Scientist: The target is a SnoaL-like domain-containing protein from Rhodococcus.

Target sequence: MIGTHSITETSLGGDTERFLAFVSPEVVVEEPEFLSYGGKYQGFAGFQELFATLASKFDLAGMTVDRLVVDGDYVCAFGRVPILGGDDLVSFAERSIFENGKVTNFRVYLYDTGDLGVGRDPERLVL

Starting binder: MSKRYVHAMSKAMLIVLKDDMDKALRNGDPEERYQDLKDNYDETLEIYDEVKAEIEAEEAAAN

Structure prediction before any mutation:
């Protein structure tokens, strides 16, 4: 057991710990650049930083997965996650790349941002 | 973290690992590689079973 979980989120133990068992310590998580927290997060430390941010914005326990598509080492999960403090669900696709039985890369795609419109590029206007 | 997400990821991992094990056998990869894949598969299966049972118990209690 490594203590890579954020102290601020350690109460999530069991489910988060089991999830991290699937993840390479060299993982990169890519969040859409147009989000206030967008960009790349490296390793367990980066994942913990991202997870803390996600937990402050989303009801992560309420996340559902509608469909999985598996093609070799590529997996795409399609799901929905509730936004904290509102009624919106955010629809997402998450592409994972597996290597040696662990995920080495996640890339998140959003269908729309709902109330997460914060951080949108003004030149795109309200697309 | 969502139990439903962990369940989905463990399911995906089992599919990926099974395919890798099949490829290792077809390609004649070293026994150590096959055994590593198998160990990962068995560990993942345990997580999958545990989480699935927890979800089913929660759904039964809610109904």
């Amino acid at each position: 057991m490594i203590g890579t979980h954020s102290i601020t989120e350690t109460s999530l133990g069991g489910d988060t710990e089991r999830f991290l068992a699937f993840v390479s310590p060299e993982v990169v998580v890519e969040e859409p650049e147009f989000l206030s927290y967008g960009g790349k997060y490296q390793g367990f430390a980066g994942f913990q930083e991202l997870f803390a941010t996600l937990a402050s914005k989303f009801d992560l326990a309420g996340m559902t997965v509608d469909r999985l598509v598996v093609d070799g080492d590529y997996v795409c999960a399609f799901g929905r996650v509730p936004i904290l403090g509102g009624d919106d669900l955010v629809s997402f696709a998450e592409r994972s790349i597996f290597e040696n039985g662990k995920v080495t890369n996640f890339r998140v795609y959003l269908y729309d941002t709902g109330d997460l419109g914060v951080g949108r590029d003004p030149e795109r206007l309200v697309l | 973290m969502s139990k439903r997400y962990v369940h989905a990821m463990s399911k995906a991992m089992l599919i990926v690992l099974k395919d890798d094990m099949d490829k290792a056998l077809r390609n004649g990869d070293p026994e150590e590689r096959y055994q590593d894949l198998k160990d990962n598969y068995d560990e993942t299966l345990e997580i999958y079973d545990e989480v699935k049972a927890e979800i089913e118990a929660e759904e039964a209690a809610a109904n």

All structures and affinity changes here are computed predictions, with no measurement to confirm them.

What does serine in place of the binder's Pro30 do?

Colleague: Pro30 lies in a loop with no lasting hold on the target. Predicted affinity is about the same, so the starting design remains the current lead. Serine makes no steady contact either, although binder Met9 and Leu17 lose some packing.

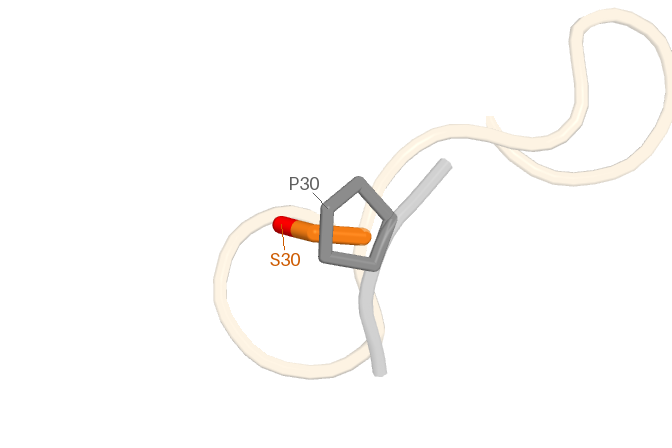
Serine in place of Pro30, with no target residue near enough to draw; close-ups show old side chains in gray, new ones in orange and target residues in blue. Dashes in these pictures mark polar contacts in a single prediction; the text counts only contacts that most of the models share.

Scientist: And tyrosine in place of Asp19, in the binder's first helix?

Colleague: Asp19 only grazes target Gly72. The change is computed to be neutral and is not kept. The ring does rest against Gly72, but a loop glycine probably offers little surface to bury.

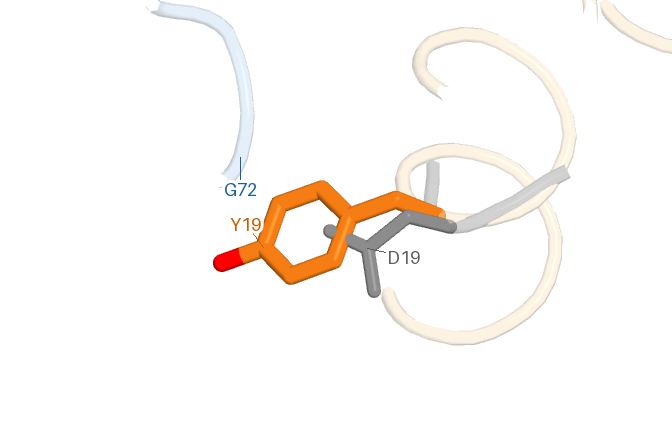
Tyrosine in place of Asp19, beside target Gly72.

Scientist: Binder Ala12 sits against Val75 on a target strand. What about leucine in place of Ala12?

Colleague: That is expected to reduce affinity sharply. Leucine reaches target Leu68 and Phe98 as well as Val75, but binder Ser2 loses its hydrogen bond to the backbone of target Met63, and binder Tyr5 packs less against target Glu94. The extra bulk probably shifts the helix out of its seat, so more contacts need not mean a better fit.

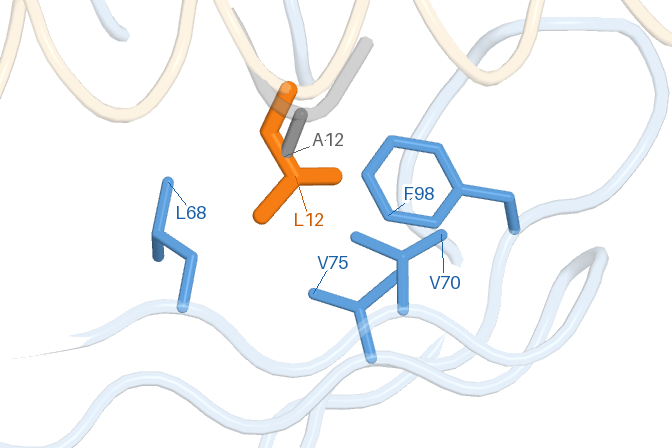
Leucine in place of Ala12, among target Leu68, Val70, Val75 and Phe98.

Scientist: Suppose we combine tyrosine in place of Asp19, leucine in place of Ile47 and asparagine in place of Glu54.

Colleague: In the binder's second helix, Ile47 touches target Arg18 and Phe22, while Glu54 forms a salt bridge with Arg18 and lies near target Asp15. Predicted affinity is lower. Tyrosine again meets target Gly72 and leucine keeps both neighbors, but asparagine holds nothing, and binder Lys3 loses its salt bridge to Asp15. The missing charge pairs are a plausible cause, though the changes are not separated.

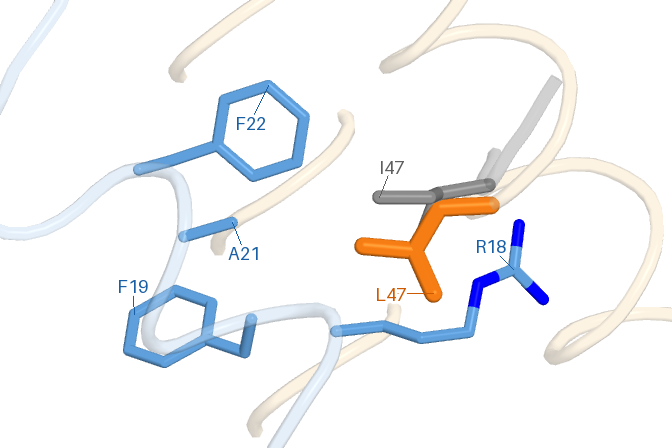
Leucine in place of Ile47, near target Arg18, Phe19, Ala21 and Phe22.

Scientist: How about leucine in place of Lys3, tyrosine in place of Arg4 and proline in place of Glu50?

Colleague: Binder Lys3 pairs with target Asp15, Arg4 skims the target around Met63 to Val65, and Glu50 pairs with target Arg18. The combination is computed to be unfavorable. Leucine and proline make no steady contact, and tyrosine stays peripheral. Both salt bridges disappear, and proline, lacking a backbone amide hydrogen, may also disturb the second helix.

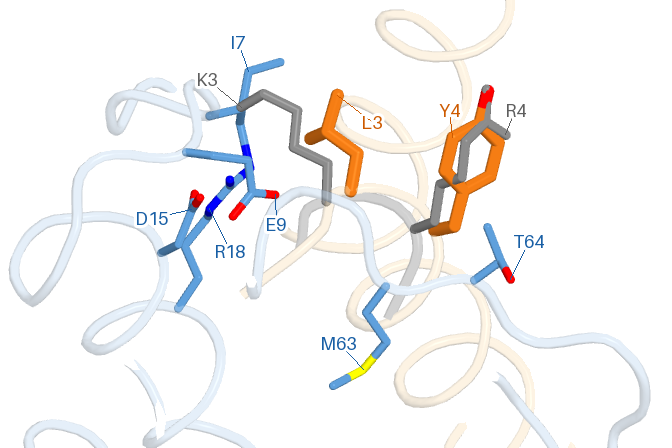
Leucine in place of Lys3 and tyrosine in place of Arg4, near target Asp15, Arg18, Met63 and Thr64.

Scientist: Take leucine in place of Met9, isoleucine in place of Met13 and lysine in place of Glu54.

Colleague: Both binder methionines lie against target Phe22 and Phe98, with Met13 also reaching Gly101 and Lys102. Glu54 is a partner of target Arg18. This variant is expected to reduce affinity. Leu9 trades Phe98 for target Phe19, and Ile13 keeps only its two rings. Lys54 cannot pair with Arg18, and the bridge from binder Lys3 to target Asp15 goes too. Charge may again matter, but no single change can be blamed.

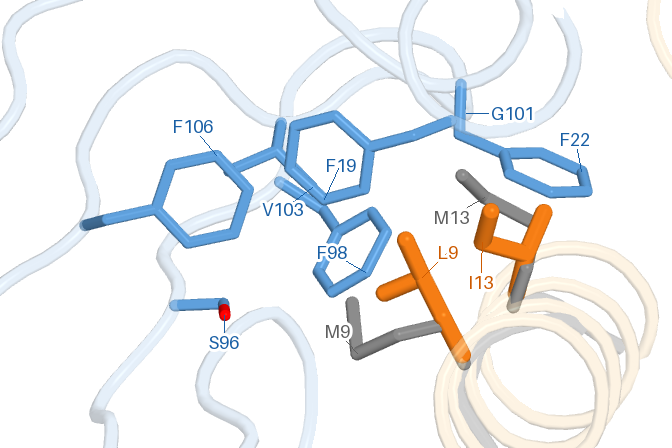
Leucine in place of Met9 and isoleucine in place of Met13, near target Phe19, Phe22, Phe98 and Gly101.

Scientist: What happens with arginine in place of Met1, at the binder's tip?

Colleague: Met1 nestles among target Asp15, Thr16, Phe19 and Phe51. With arginine, predicted affinity is lower. The new side chain merely brushes Asp15, and binder Ser2 lets go of target Met63. This partly aromatic site seems to favor a greasy side chain over a charged one, even with an acid nearby.

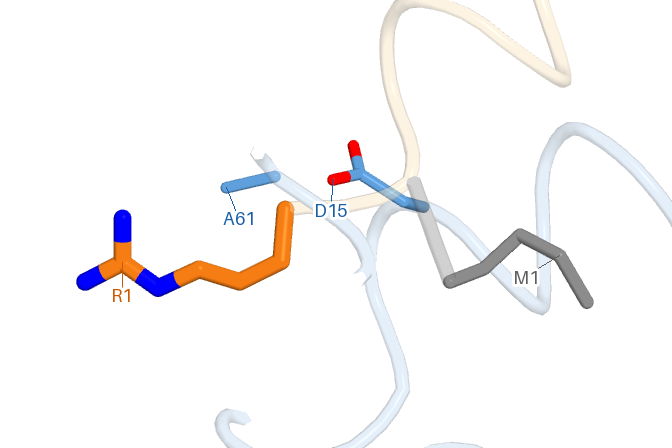
Arginine in place of Met1, near target Asp15 and Ala61, with the old binder laid onto the new pose.

Scientist: Binder Arg33 hydrogen-bonds to target Asn100. How does tyrosine in place of Arg33 fare?

Colleague: Affinity is expected to stay much the same, and arginine stays. Tyrosine finds no steady partner, which suggests that this bond to a target loop contributes little.

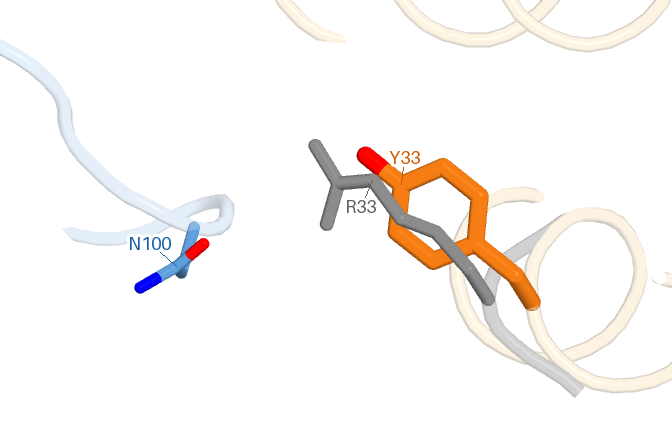
Tyrosine in place of Arg33, near target Asn100.

Scientist: And methionine in place of the binder's Ile15, which leans on target Val70?

Colleague: That is computed to be neutral, leaving the current lead as it is. Methionine covers the same valine, so either hydrophobic shape appears to serve.

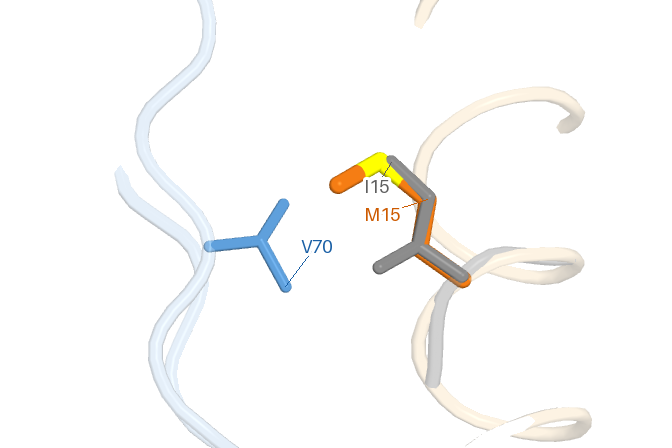
Methionine in place of Ile15, beside target Val70.

Scientist: What about valine in place of Met13, with nothing else altered?

Colleague: Binder Met13 stretches across target Phe22, Phe98, Gly101 and Lys102. The change is expected to enhance affinity, and this variant becomes the current lead. Valine keeps the two rings and gives up the rest. A compact side chain may fit there with less crowding and less flexibility to lose. Isoleucine made similar contacts earlier, but its companion changes obscure its own effect.

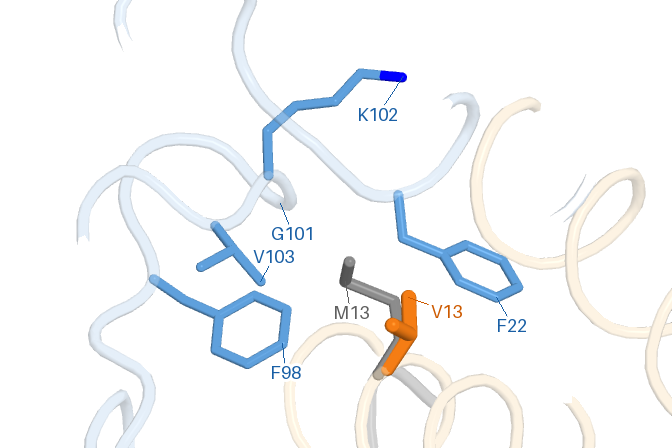
Valine in place of Met13, near target Phe22, Phe98, Gly101 and Lys102.

Scientist: On that background, what does arginine in place of Lys11 do?

Colleague: Binder Lys11 now has only a glancing contact with target Leu68. Predicted affinity is essentially unchanged, so lysine stays. Arginine is just as marginal, as one might expect from exchanging long, positive side chains at the rim.

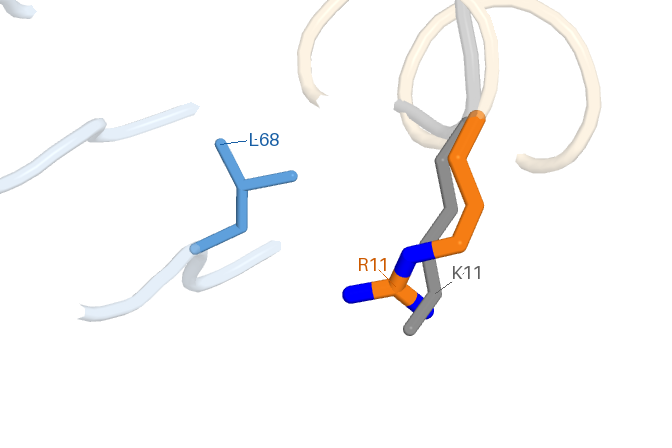
Arginine in place of Lys11, beside target Leu68.

Scientist: Binder Val16 rests on target Phe98. What about glutamate in place of Val16?

Colleague: It is computed to be unfavorable. Glutamate still touches Phe98 and even adds hydrogen bonds to the backbone of target Asn100 and Gly101. Those probably fail to repay the cost of stripping water from a carboxylate beside an aromatic ring.

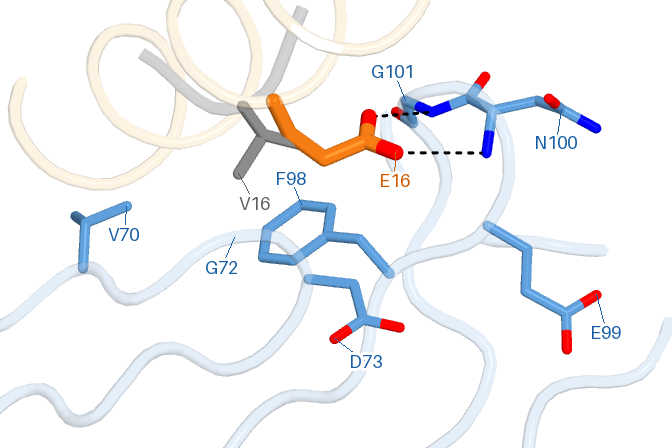
Glutamate in place of Val16, near target Asp73, Phe98, Asn100 and Gly101.

Scientist: Consider isoleucine in place of Val6, asparagine in place of Asp20 and lysine in place of Glu46.

Colleague: Binder Val6 touches target Asp15, Asp20 sits close to the like charge of target Asp73, and Glu46 has no steady partner. Predicted affinity is higher, and all three changes enter the current lead. Ile6 still touches Asp15, Lys46 stays free, and Asn20 hydrogen-bonds to Asp73. Turning a repulsion into a hydrogen bond is the most evident explanation, although no variant isolates it.

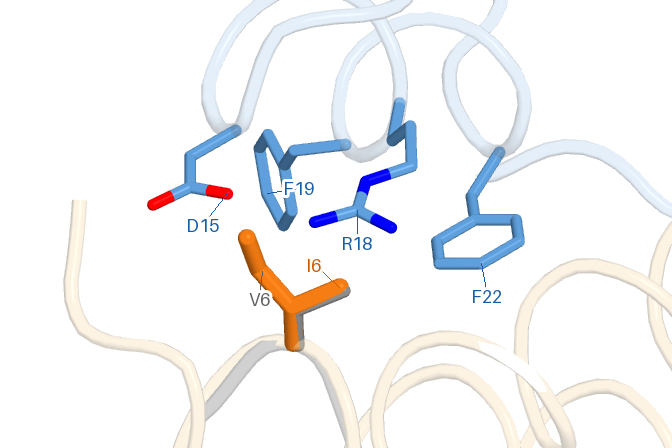
Isoleucine in place of Val6, near target Asp15, Arg18, Phe19 and Phe22.

Scientist: How about phenylalanine in place of Tyr5, glutamate in place of Ala8 and leucine in place of Ile47?

Colleague: Binder Tyr5 lies against target Phe19, Met63 and Val65 and hydrogen-bonds to target Glu94. Ala8 touches Val65, and Ile47 touches target Arg18 and Phe22. Together the changes are expected to reduce affinity. Phenylalanine keeps Phe19 and Met63 but lacks the hydroxyl for Glu94, while glutamate brings a charge against Val65. Leucine retains its neighbors, and binder Ser2 detaches from Met63. The lost hydrogen bonds and the charge on a nonpolar surface could each contribute.

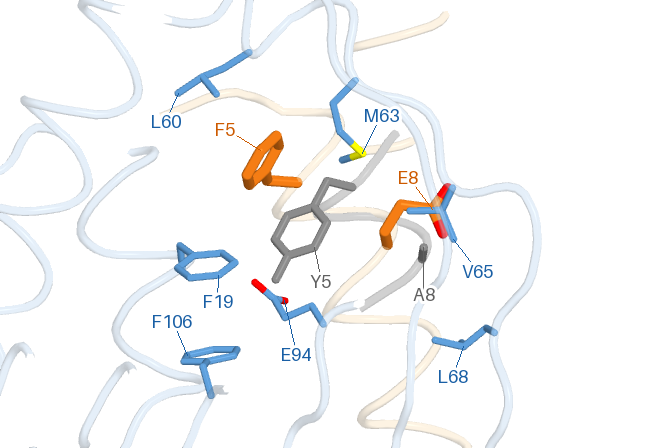
Phenylalanine in place of Tyr5 and glutamate in place of Ala8, near target Phe19, Met63, Val65 and Glu94.

Scientist: Binder Ser10 presses against target Phe22. What does glycine in place of Ser10 give?

Colleague: It is computed to be favorable, and the variant becomes the current lead. Glycine hardly meets Phe22, but binder Ile6 now reaches target Phe19 and Phe22, and binder Asn40 hydrogen-bonds to the backbone of target Gly101. Binder Tyr5 gives up target Val65. Glycine usually destabilizes a helix, but here the room it leaves may let the binder settle more snugly.

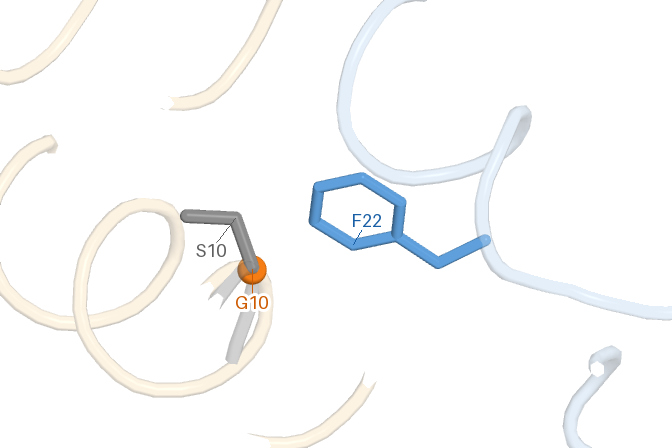
Glycine in place of Ser10, beside target Phe22.

Scientist: And histidine in place of Met9?

Colleague: In the current lead, binder Met9 lies against target Phe19 and Phe22. Predicted affinity is lower with histidine, so methionine stays. Histidine keeps both rings and adds a hydrogen bond to target Glu94, so the contacts alone do not explain the loss. A rigid, polar ring may suit this aromatic site less than a pliable, nonpolar chain.

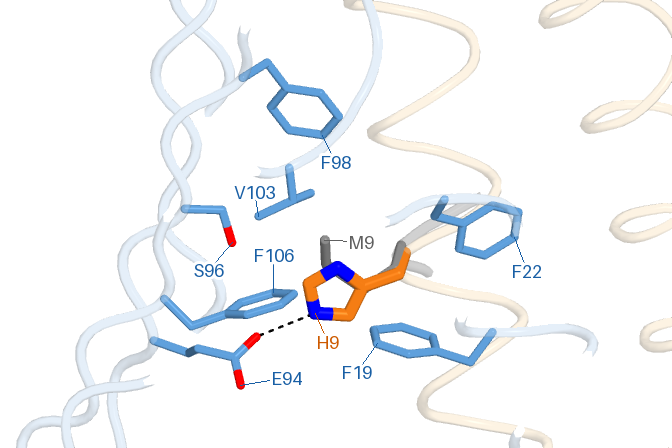
Histidine in place of Met9, near target Phe19, Phe22, Glu94 and Phe98.

Scientist: Which design is best overall?

Colleague: The one carrying Ile6, Gly10, Val13, Asn20 and Lys46. Its predicted affinity is much higher than the starting binder's, and its interface is modelled with confidence.

Final binder: MSKRYIHAMGKAVLIVLKDNMDKALRNGDPEERYQDLKDNYDETLKIYDEVKAEIEAEEAAAN

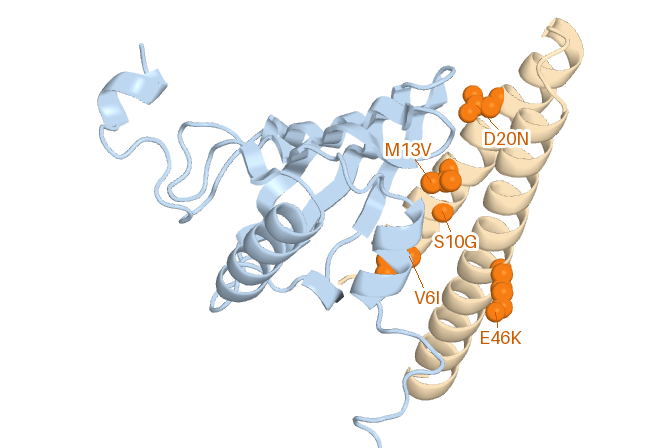
The whole final complex, with the target in pale blue, the binder in pale orange and side chains that differ from the start as orange spheres.

Scientist: What does this target want from a binder?

Colleague: The predictions favor a closely fitted, mostly nonpolar first helix. Binder Met1, Ile6 and Met9 gather around target Phe19, Val13 meets target Phe22 and Phe98, and Val16 also covers Phe98. Small residues suit the close approaches: glycine at binder position 10, alanine at 12 and perhaps alanine at 8.

Around that core, they favor binder Tyr5 bonding to target Glu94, a neutral hydrogen-bond donor at binder position 20 facing target Asp73, and salt bridges from binder Lys3 to target Asp15 and from binder Glu50 and Glu54 to target Arg18. That evidence comes from combined changes, so it is less certain. Binder positions 11, 15, 19, 30 and 33 tolerate the alternatives tried.

The predictions argue against bulk at binder position 12, charge at 1 or 16, and histidine at 9. On this surface, a new hydrogen bond does not seem to make up for putting a polar group where a hydrophobic one fits.